# Side-chain variants of a minibinder against an Oxalobacteraceae AAA domain-containing protein

Target sequence: MSPPKTAGTRNKADIVAVIGASGTGKSSYIKGELLKKFPRLLVWSPLEETDDYAGFSSGVVVRGKISELVAQVQTGTKAIVYVPTGDAAAVKLQFDRFCRIAWEMEPATKLLVEELSGVTMPSWSPPAWRKLSTAGRHRGLTIIGVAQRPANIDKDFMGNCTEVRCYRVNYDNDAKVMADVLRLQTAYAPGATGKTVAKKGMDQLRELPNFHFFHKNPDLSVRRGINKSL

Starting binder sequence: MTDEEFLAKLAEIYRKVKRLLKAFQANPTPKNRRRFMLAGLRAKIIAQEHGINEVDTAIHDENAEIDVDAAVERDRWLLQ

The target was an AAA domain-containing protein from Oxalobacteraceae, possibly a single domain of it. The site centred on two largely helical stretches, Lys65 to Gln74 and Arg97 to Pro107, where nonpolar Ile66, Val70, Val73 and Ile101 lay among Ser67, Arg97, Arg100 and Glu104. The 80-residue binder met this surface with its second helix, running from Arg34, beside target Glu104 and Glu106, to Glu49, beside target Ser67.

All structures and binding effects were computed, with outcomes judged from the modelled interface rather than measured. Each candidate was made from, and compared with, the current lead, meaning the best design up to that point. All changes were in the binder.

## The binding helix from Glu104 to Ser67 of the target

For Met37→Lys + Ile45→Phe, the predicted binding outlook was strongly positive, and this candidate became the current lead. Lys37 lay against target Glu104, as methionine had. Phe45 kept the isoleucine's contacts with target Ile66 and Ser67 and extended to Val70, Arg97 and Ile101, while binder Glu49 gained a hydrogen bond to the Ile66 backbone. The ring plausibly filled a nonpolar patch, and lysine suited an acidic neighbour, but neither change was tested alone.

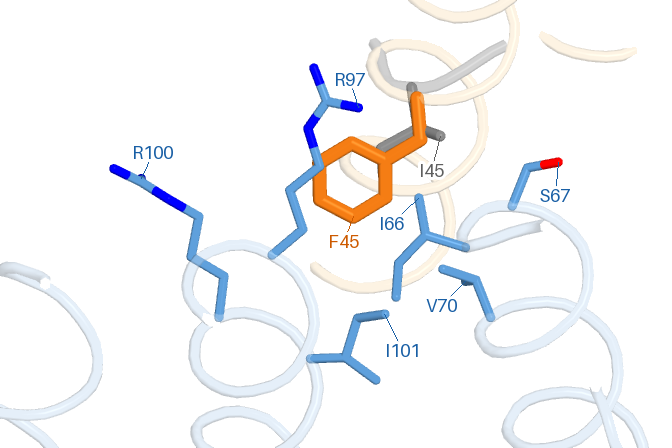
Ile45→Phe, with the old side chain in gray, the new one in orange and target residues, including Ile66, Val70 and Ile101, in blue. These views use one predicted model apiece and draw its polar contacts as dashes; some don't hold up in repeat predictions, and the text doesn't count them.

What Lys37→Arg + Gln48→Tyr did was leave predicted binding essentially as it was, and the pair was not adopted. Arg37 still rested on target Glu104. Tyr48 replaced a hydrogen bond to target Arg97 with packing against that residue, possibly an even exchange.

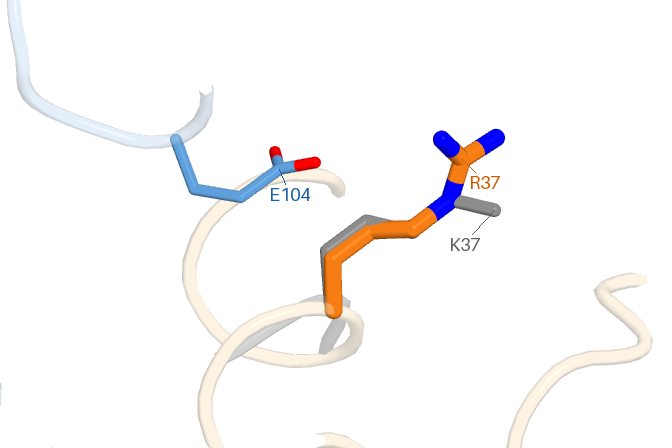
Lys37→Arg beside target Glu104.

Computationally, the binder carrying Leu41→Arg + Glu49→Asp bound far less favorably than the current lead. It could not be placed reliably, so its contacts were unknown. Leu41 had lain against target Arg100 and Ile101, and Glu49 had hydrogen-bonded to Ile66 and Ser67. A positive charge beside Arg100 was a plausible liability.

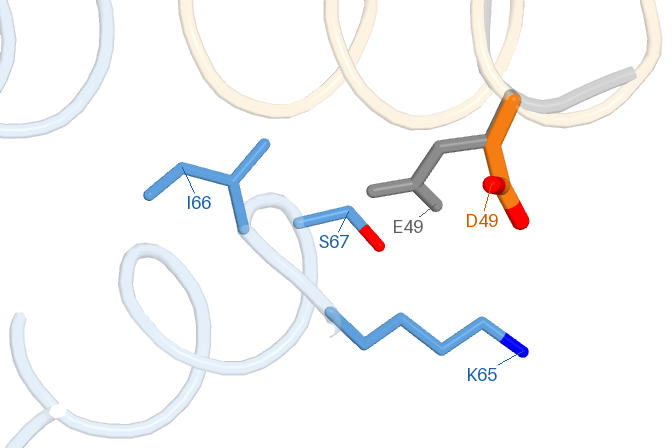
Glu49→Asp laid onto the current lead's pose, with target Lys65, Ile66 and Ser67.

When Phe45→Trp + Glu49→Met was examined, modelled binding was greatly diminished. No dependable arrangement of the complex emerged. Tryptophan may have been too bulky for the space phenylalanine occupied between target Ile66 and Ile101, and methionine lacked the carboxylate that had engaged target Ser67.

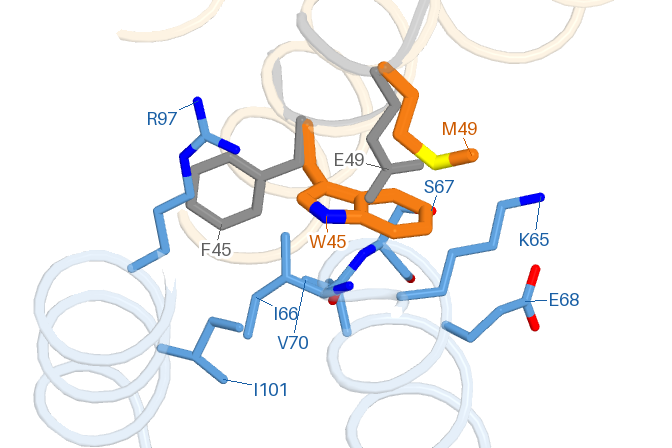
Phe45→Trp + Glu49→Met overlaid on the current lead's pose, near target Ile66, Ser67, Val70 and Ile101.

In brief, the prediction for Leu41→Gln + Glu49→Ser was much worse. The binder's position was again uncertain. Glutamine would put a polar group where leucine had covered target Ile101, and serine might fall short of the Ile66 and Ser67 backbone, so either change could have been responsible.

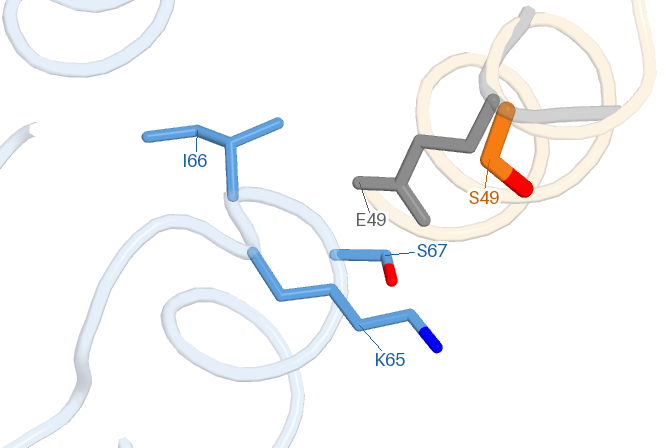
Glu49→Ser superimposed on the current lead's pose, with target Lys65, Ile66 and Ser67.

## The surface around target Val70

The computed outlook for Arg42→Ala was neutral, and the current lead stood. Alanine still touched target Val70, although binder Leu38 lost its contact there and Phe45 drew away from target Ser67. The arginine's length and charge therefore appeared dispensable.

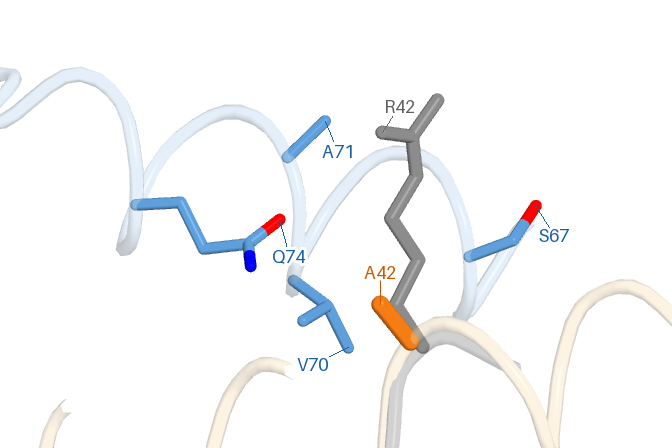
Arg42→Ala with target Ser67, Val70, Ala71 and Gln74.

The net effect of Arg42→Glu + Glu49→Asp was to leave expected binding about the same, and neither change was kept. Glu42 retained target Val70, reached Ala71 and hydrogen-bonded to Gln74. Asp49 gave up the glutamate's backbone hydrogen bonds but kept one to target Ser67 and formed a salt bridge with Arg97. This tolerance of aspartate pointed to Leu41→Arg as the likelier cause of the loss when those two were paired.

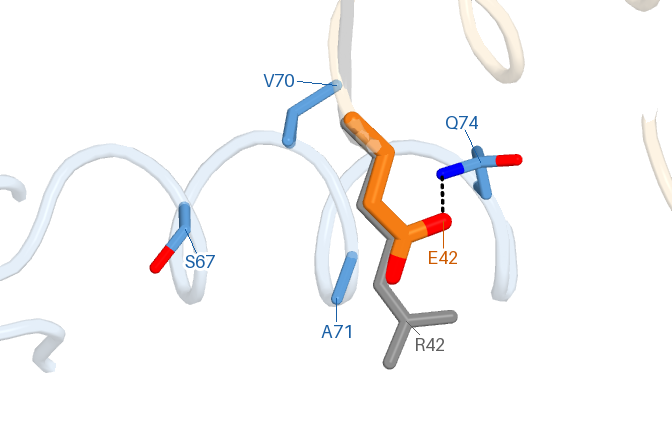
Arg42→Glu with target Ser67, Val70, Ala71 and Gln74.

In the calculations, the candidate with Leu38→Tyr + Phe45→His compared very unfavorably with the current lead. It settled into no trustworthy pose. Leu38 had contacted target Val70, Val73 and Glu104, next to the patch beneath Phe45. Tyrosine may have crowded that surface, and the smaller, more polar histidine may have covered it poorly.

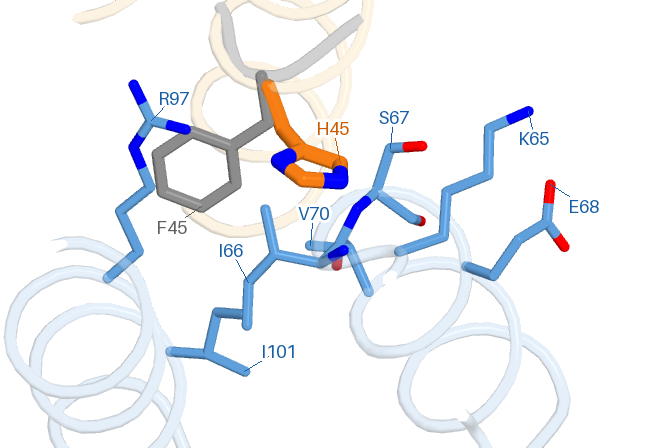
Phe45→His laid onto the current lead's pose, near target Ile66, Val70, Arg97 and Ile101.

## The flanks at target Arg100 and Ser67

Lys44→Glu was examined alone and enhanced predicted binding, so it was carried forward. Lysine had held a positive charge close to target Arg100, whereas glutamate formed a salt bridge with it. Binder Phe45 also gained contact with Arg100. Turning repulsion into attraction was the simplest explanation.

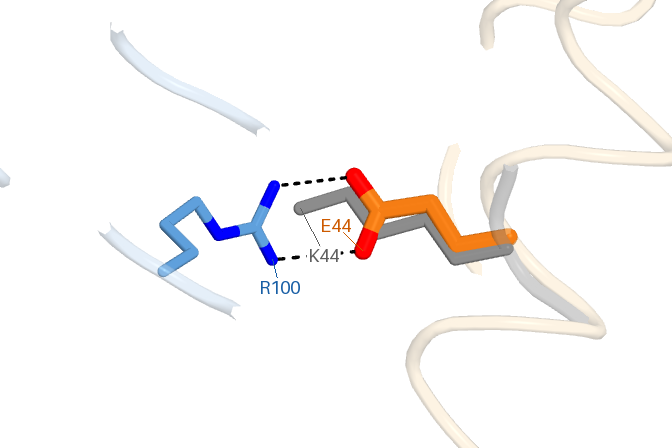
Lys44→Glu opposite target Arg100.

In a word, the computed result for Ile46→Phe + Asp75→Tyr was better, and both changes joined the current lead. Ile46 had rested on target Ser67, which Phe46 only grazed. Position 75, in the binder's third helix, had no consistent target contact with either side chain. Binder Glu49 gained packing against Ser67, but the contacts did not clearly explain the improvement.

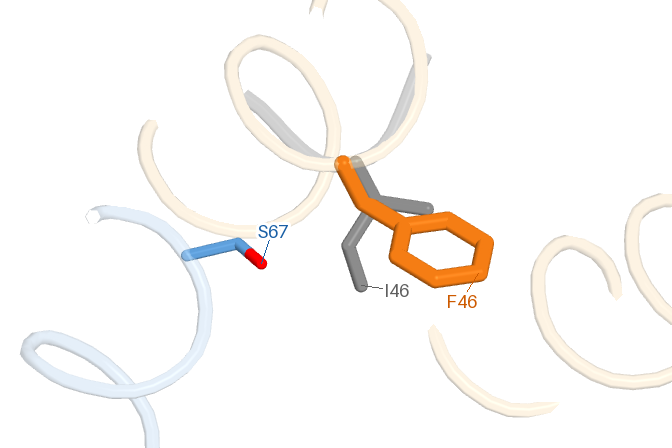
Ile46→Phe beside target Ser67.

For Glu44→Tyr + Phe46→Gln, the predicted outlook was negative. Gln46 lay against target Ser67 and hydrogen-bonded to it, but Tyr44 merely brushed Arg97 and Arg100, and the salt bridge was gone. That loss may have outweighed the gains, which also included polar links from binder Lys9 and Arg42 to target Glu68 and Gln74, respectively.

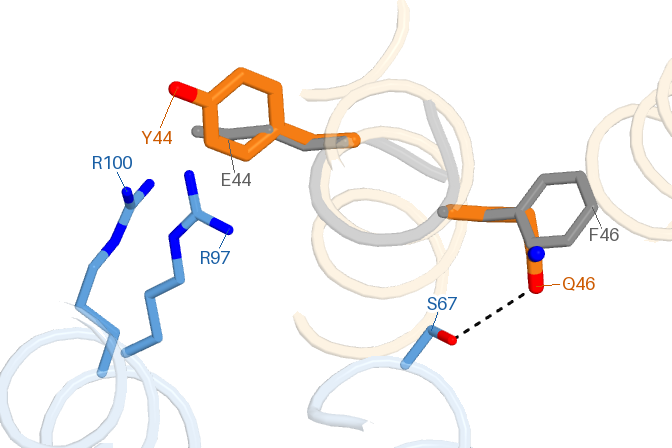
Glu44→Tyr + Phe46→Gln with target Ser67, Arg97 and Arg100.

What Arg42→Met + His60→Gln did to modelled binding was negligible, and the current lead remained. Methionine preserved the arginine's contacts with target Val70 and Ala71 and added Ser67. In a binder loop, Gln60 lost the histidine's marginal contact with target Arg100. Position 42 again seemed permissive.

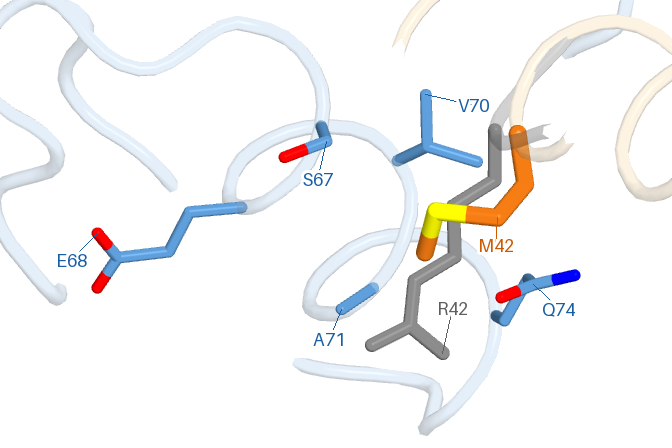
Arg42→Met near target Ser67, Val70, Ala71 and Gln74.

## The acidic edge and the middle of the site

Computationally, the binder with Lys37→Arg + Arg74→Tyr bound comparably to the current lead and did not replace it. Either basic residue at position 37 lay against target Glu104. Binder position 74, in the third helix, had no lasting contact with the target before or after.

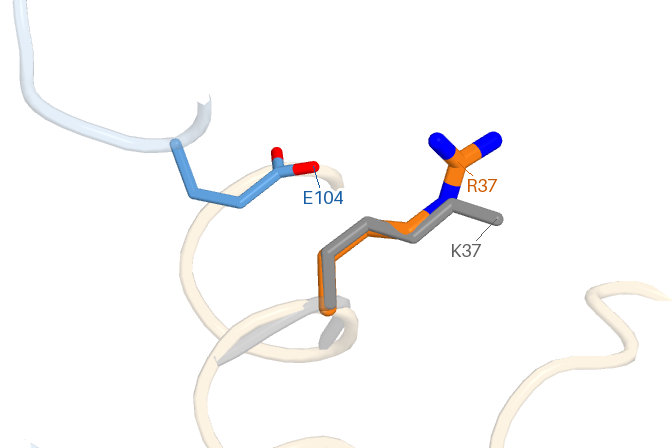
Lys37→Arg with target Glu104.

Phe45→Tyr was then examined, and predicted binding was largely unaffected, so phenylalanine stayed. The ring still covered target Ile66, Ser67, Val70, Arg97 and Ile101, losing contact with Arg100 while gaining a hydrogen bond to the Arg97 backbone. The patch apparently accepted a hydroxyl without rewarding it.

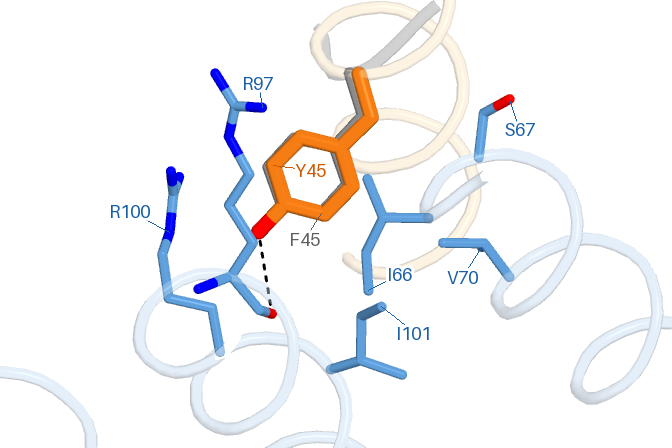
Phe45→Tyr among target Ile66, Val70, Arg97, Arg100 and Ile101.

Put briefly, Arg34→Tyr + Phe45→Tyr was predicted to be far worse. Tyr45 made the same contacts as it had alone, which implicated position 34. Arg34 had lain against target Glu104 and Glu106, whereas Tyr34 left Glu104 and met Glu106, Pro107 and Arg139. This acidic edge probably favored a positive side chain over additional packing.

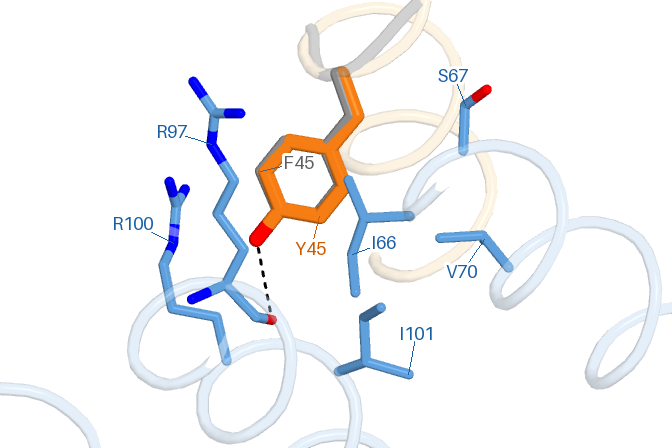
Phe45→Tyr with target Ile66, Ser67, Val70, Arg97 and Ile101.

The modelled outlook for Glu49→Asp alone was neutral, and glutamate was retained. Aspartate lost the hydrogen bond to the backbone of target Ile66 but kept those to the side chain and backbone of Ser67, which binder Arg42 now also engaged. A shorter acid thus seemed sufficient.

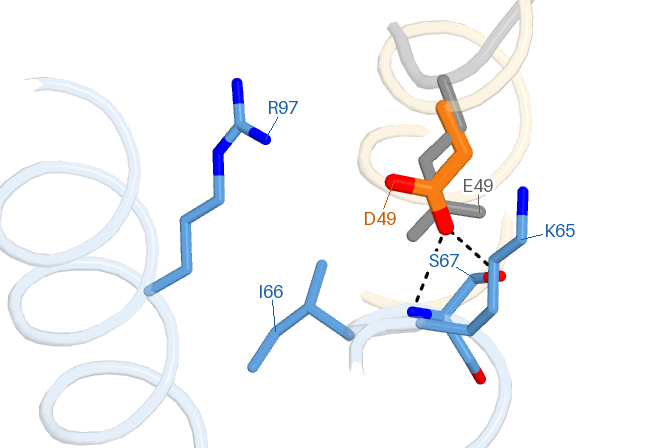
Glu49→Asp with target Lys65, Ile66, Ser67 and Arg97.

The effect of Glu44→Tyr + Glu49→Arg was to reduce predicted binding sharply. Tyr44 forfeited the salt bridge and only skimmed target Arg100. Arg49 lost the hydrogen bonds to target Ile66 and Ser67 and scarcely reached Arg97, while binder Arg42 came away from Val70 and Ala71. Removing two acids and adding a base near the target's arginines probably spoiled the charge match, although the individual contributions were not separated.

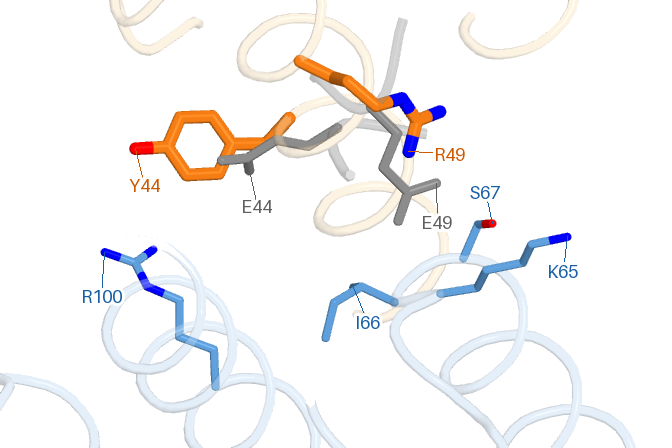
Glu44→Tyr + Glu49→Arg with target Lys65, Ile66, Ser67 and Arg100.

By computation, the candidate carrying only Lys37→Arg bound about as well as the current lead, so lysine was kept. Arginine maintained the contact with target Glu104 and approached the like charge of target Arg139, with no evident net cost.

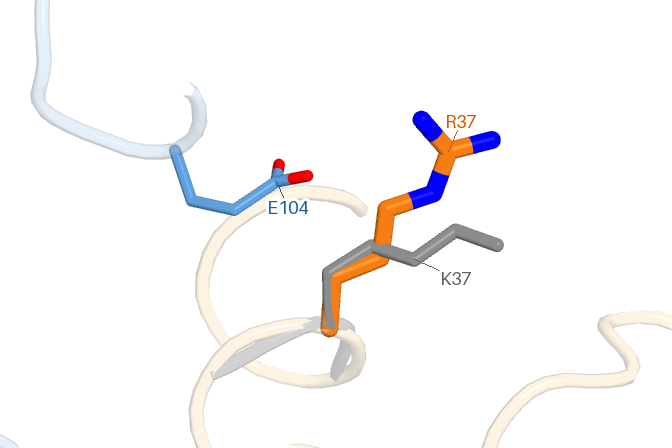
Lys37→Arg next to target Glu104.

## The interface as a whole

The best design overall carried Met37→Lys + Lys44→Glu + Ile45→Phe + Ile46→Phe + Asp75→Tyr. It was predicted to bind far better than the starting binder, through a confidently modelled interface.

Final binder sequence: MTDEEFLAKLAEIYRKVKRLLKAFQANPTPKNRRRFKLAGLRAEFFAQEHGINEVDTAIHDENAEIDVDAAVERYRWLLQ

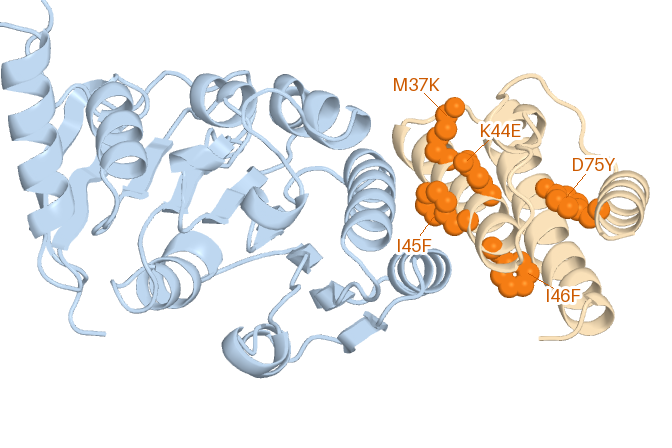
The final complex, with the target in pale blue, the binder in pale orange and the side chains that differed from the start as orange spheres.

The predictions favored a binder helix with a nonpolar centre and charge-matched borders. At the centre, Leu38, Leu41 and a phenylalanine or tyrosine at position 45 covered target Ile66, Val70, Val73 and Ile101. At the borders, the preferred residues were glutamate at 44 opposite target Arg100, either acid at 49 for hydrogen bonding to target Ser67, and arginine at 34 with lysine or arginine at 37 against the target's Glu104 edge. Position 42 accepted small, acidic and nonpolar replacements, and position 48 accepted glutamine or tyrosine beside target Arg97. Phe46 and Tyr75 were favored as a pair, for unclear reasons.

The predictions argued against lysine at 44 and tyrosine at 34. They also disfavored candidates with tyrosine at 38 or 44, polar or charged residues at 41, tryptophan or histidine at 45, or no acid at 49, although that evidence came from paired changes and did not establish the cost of each alone.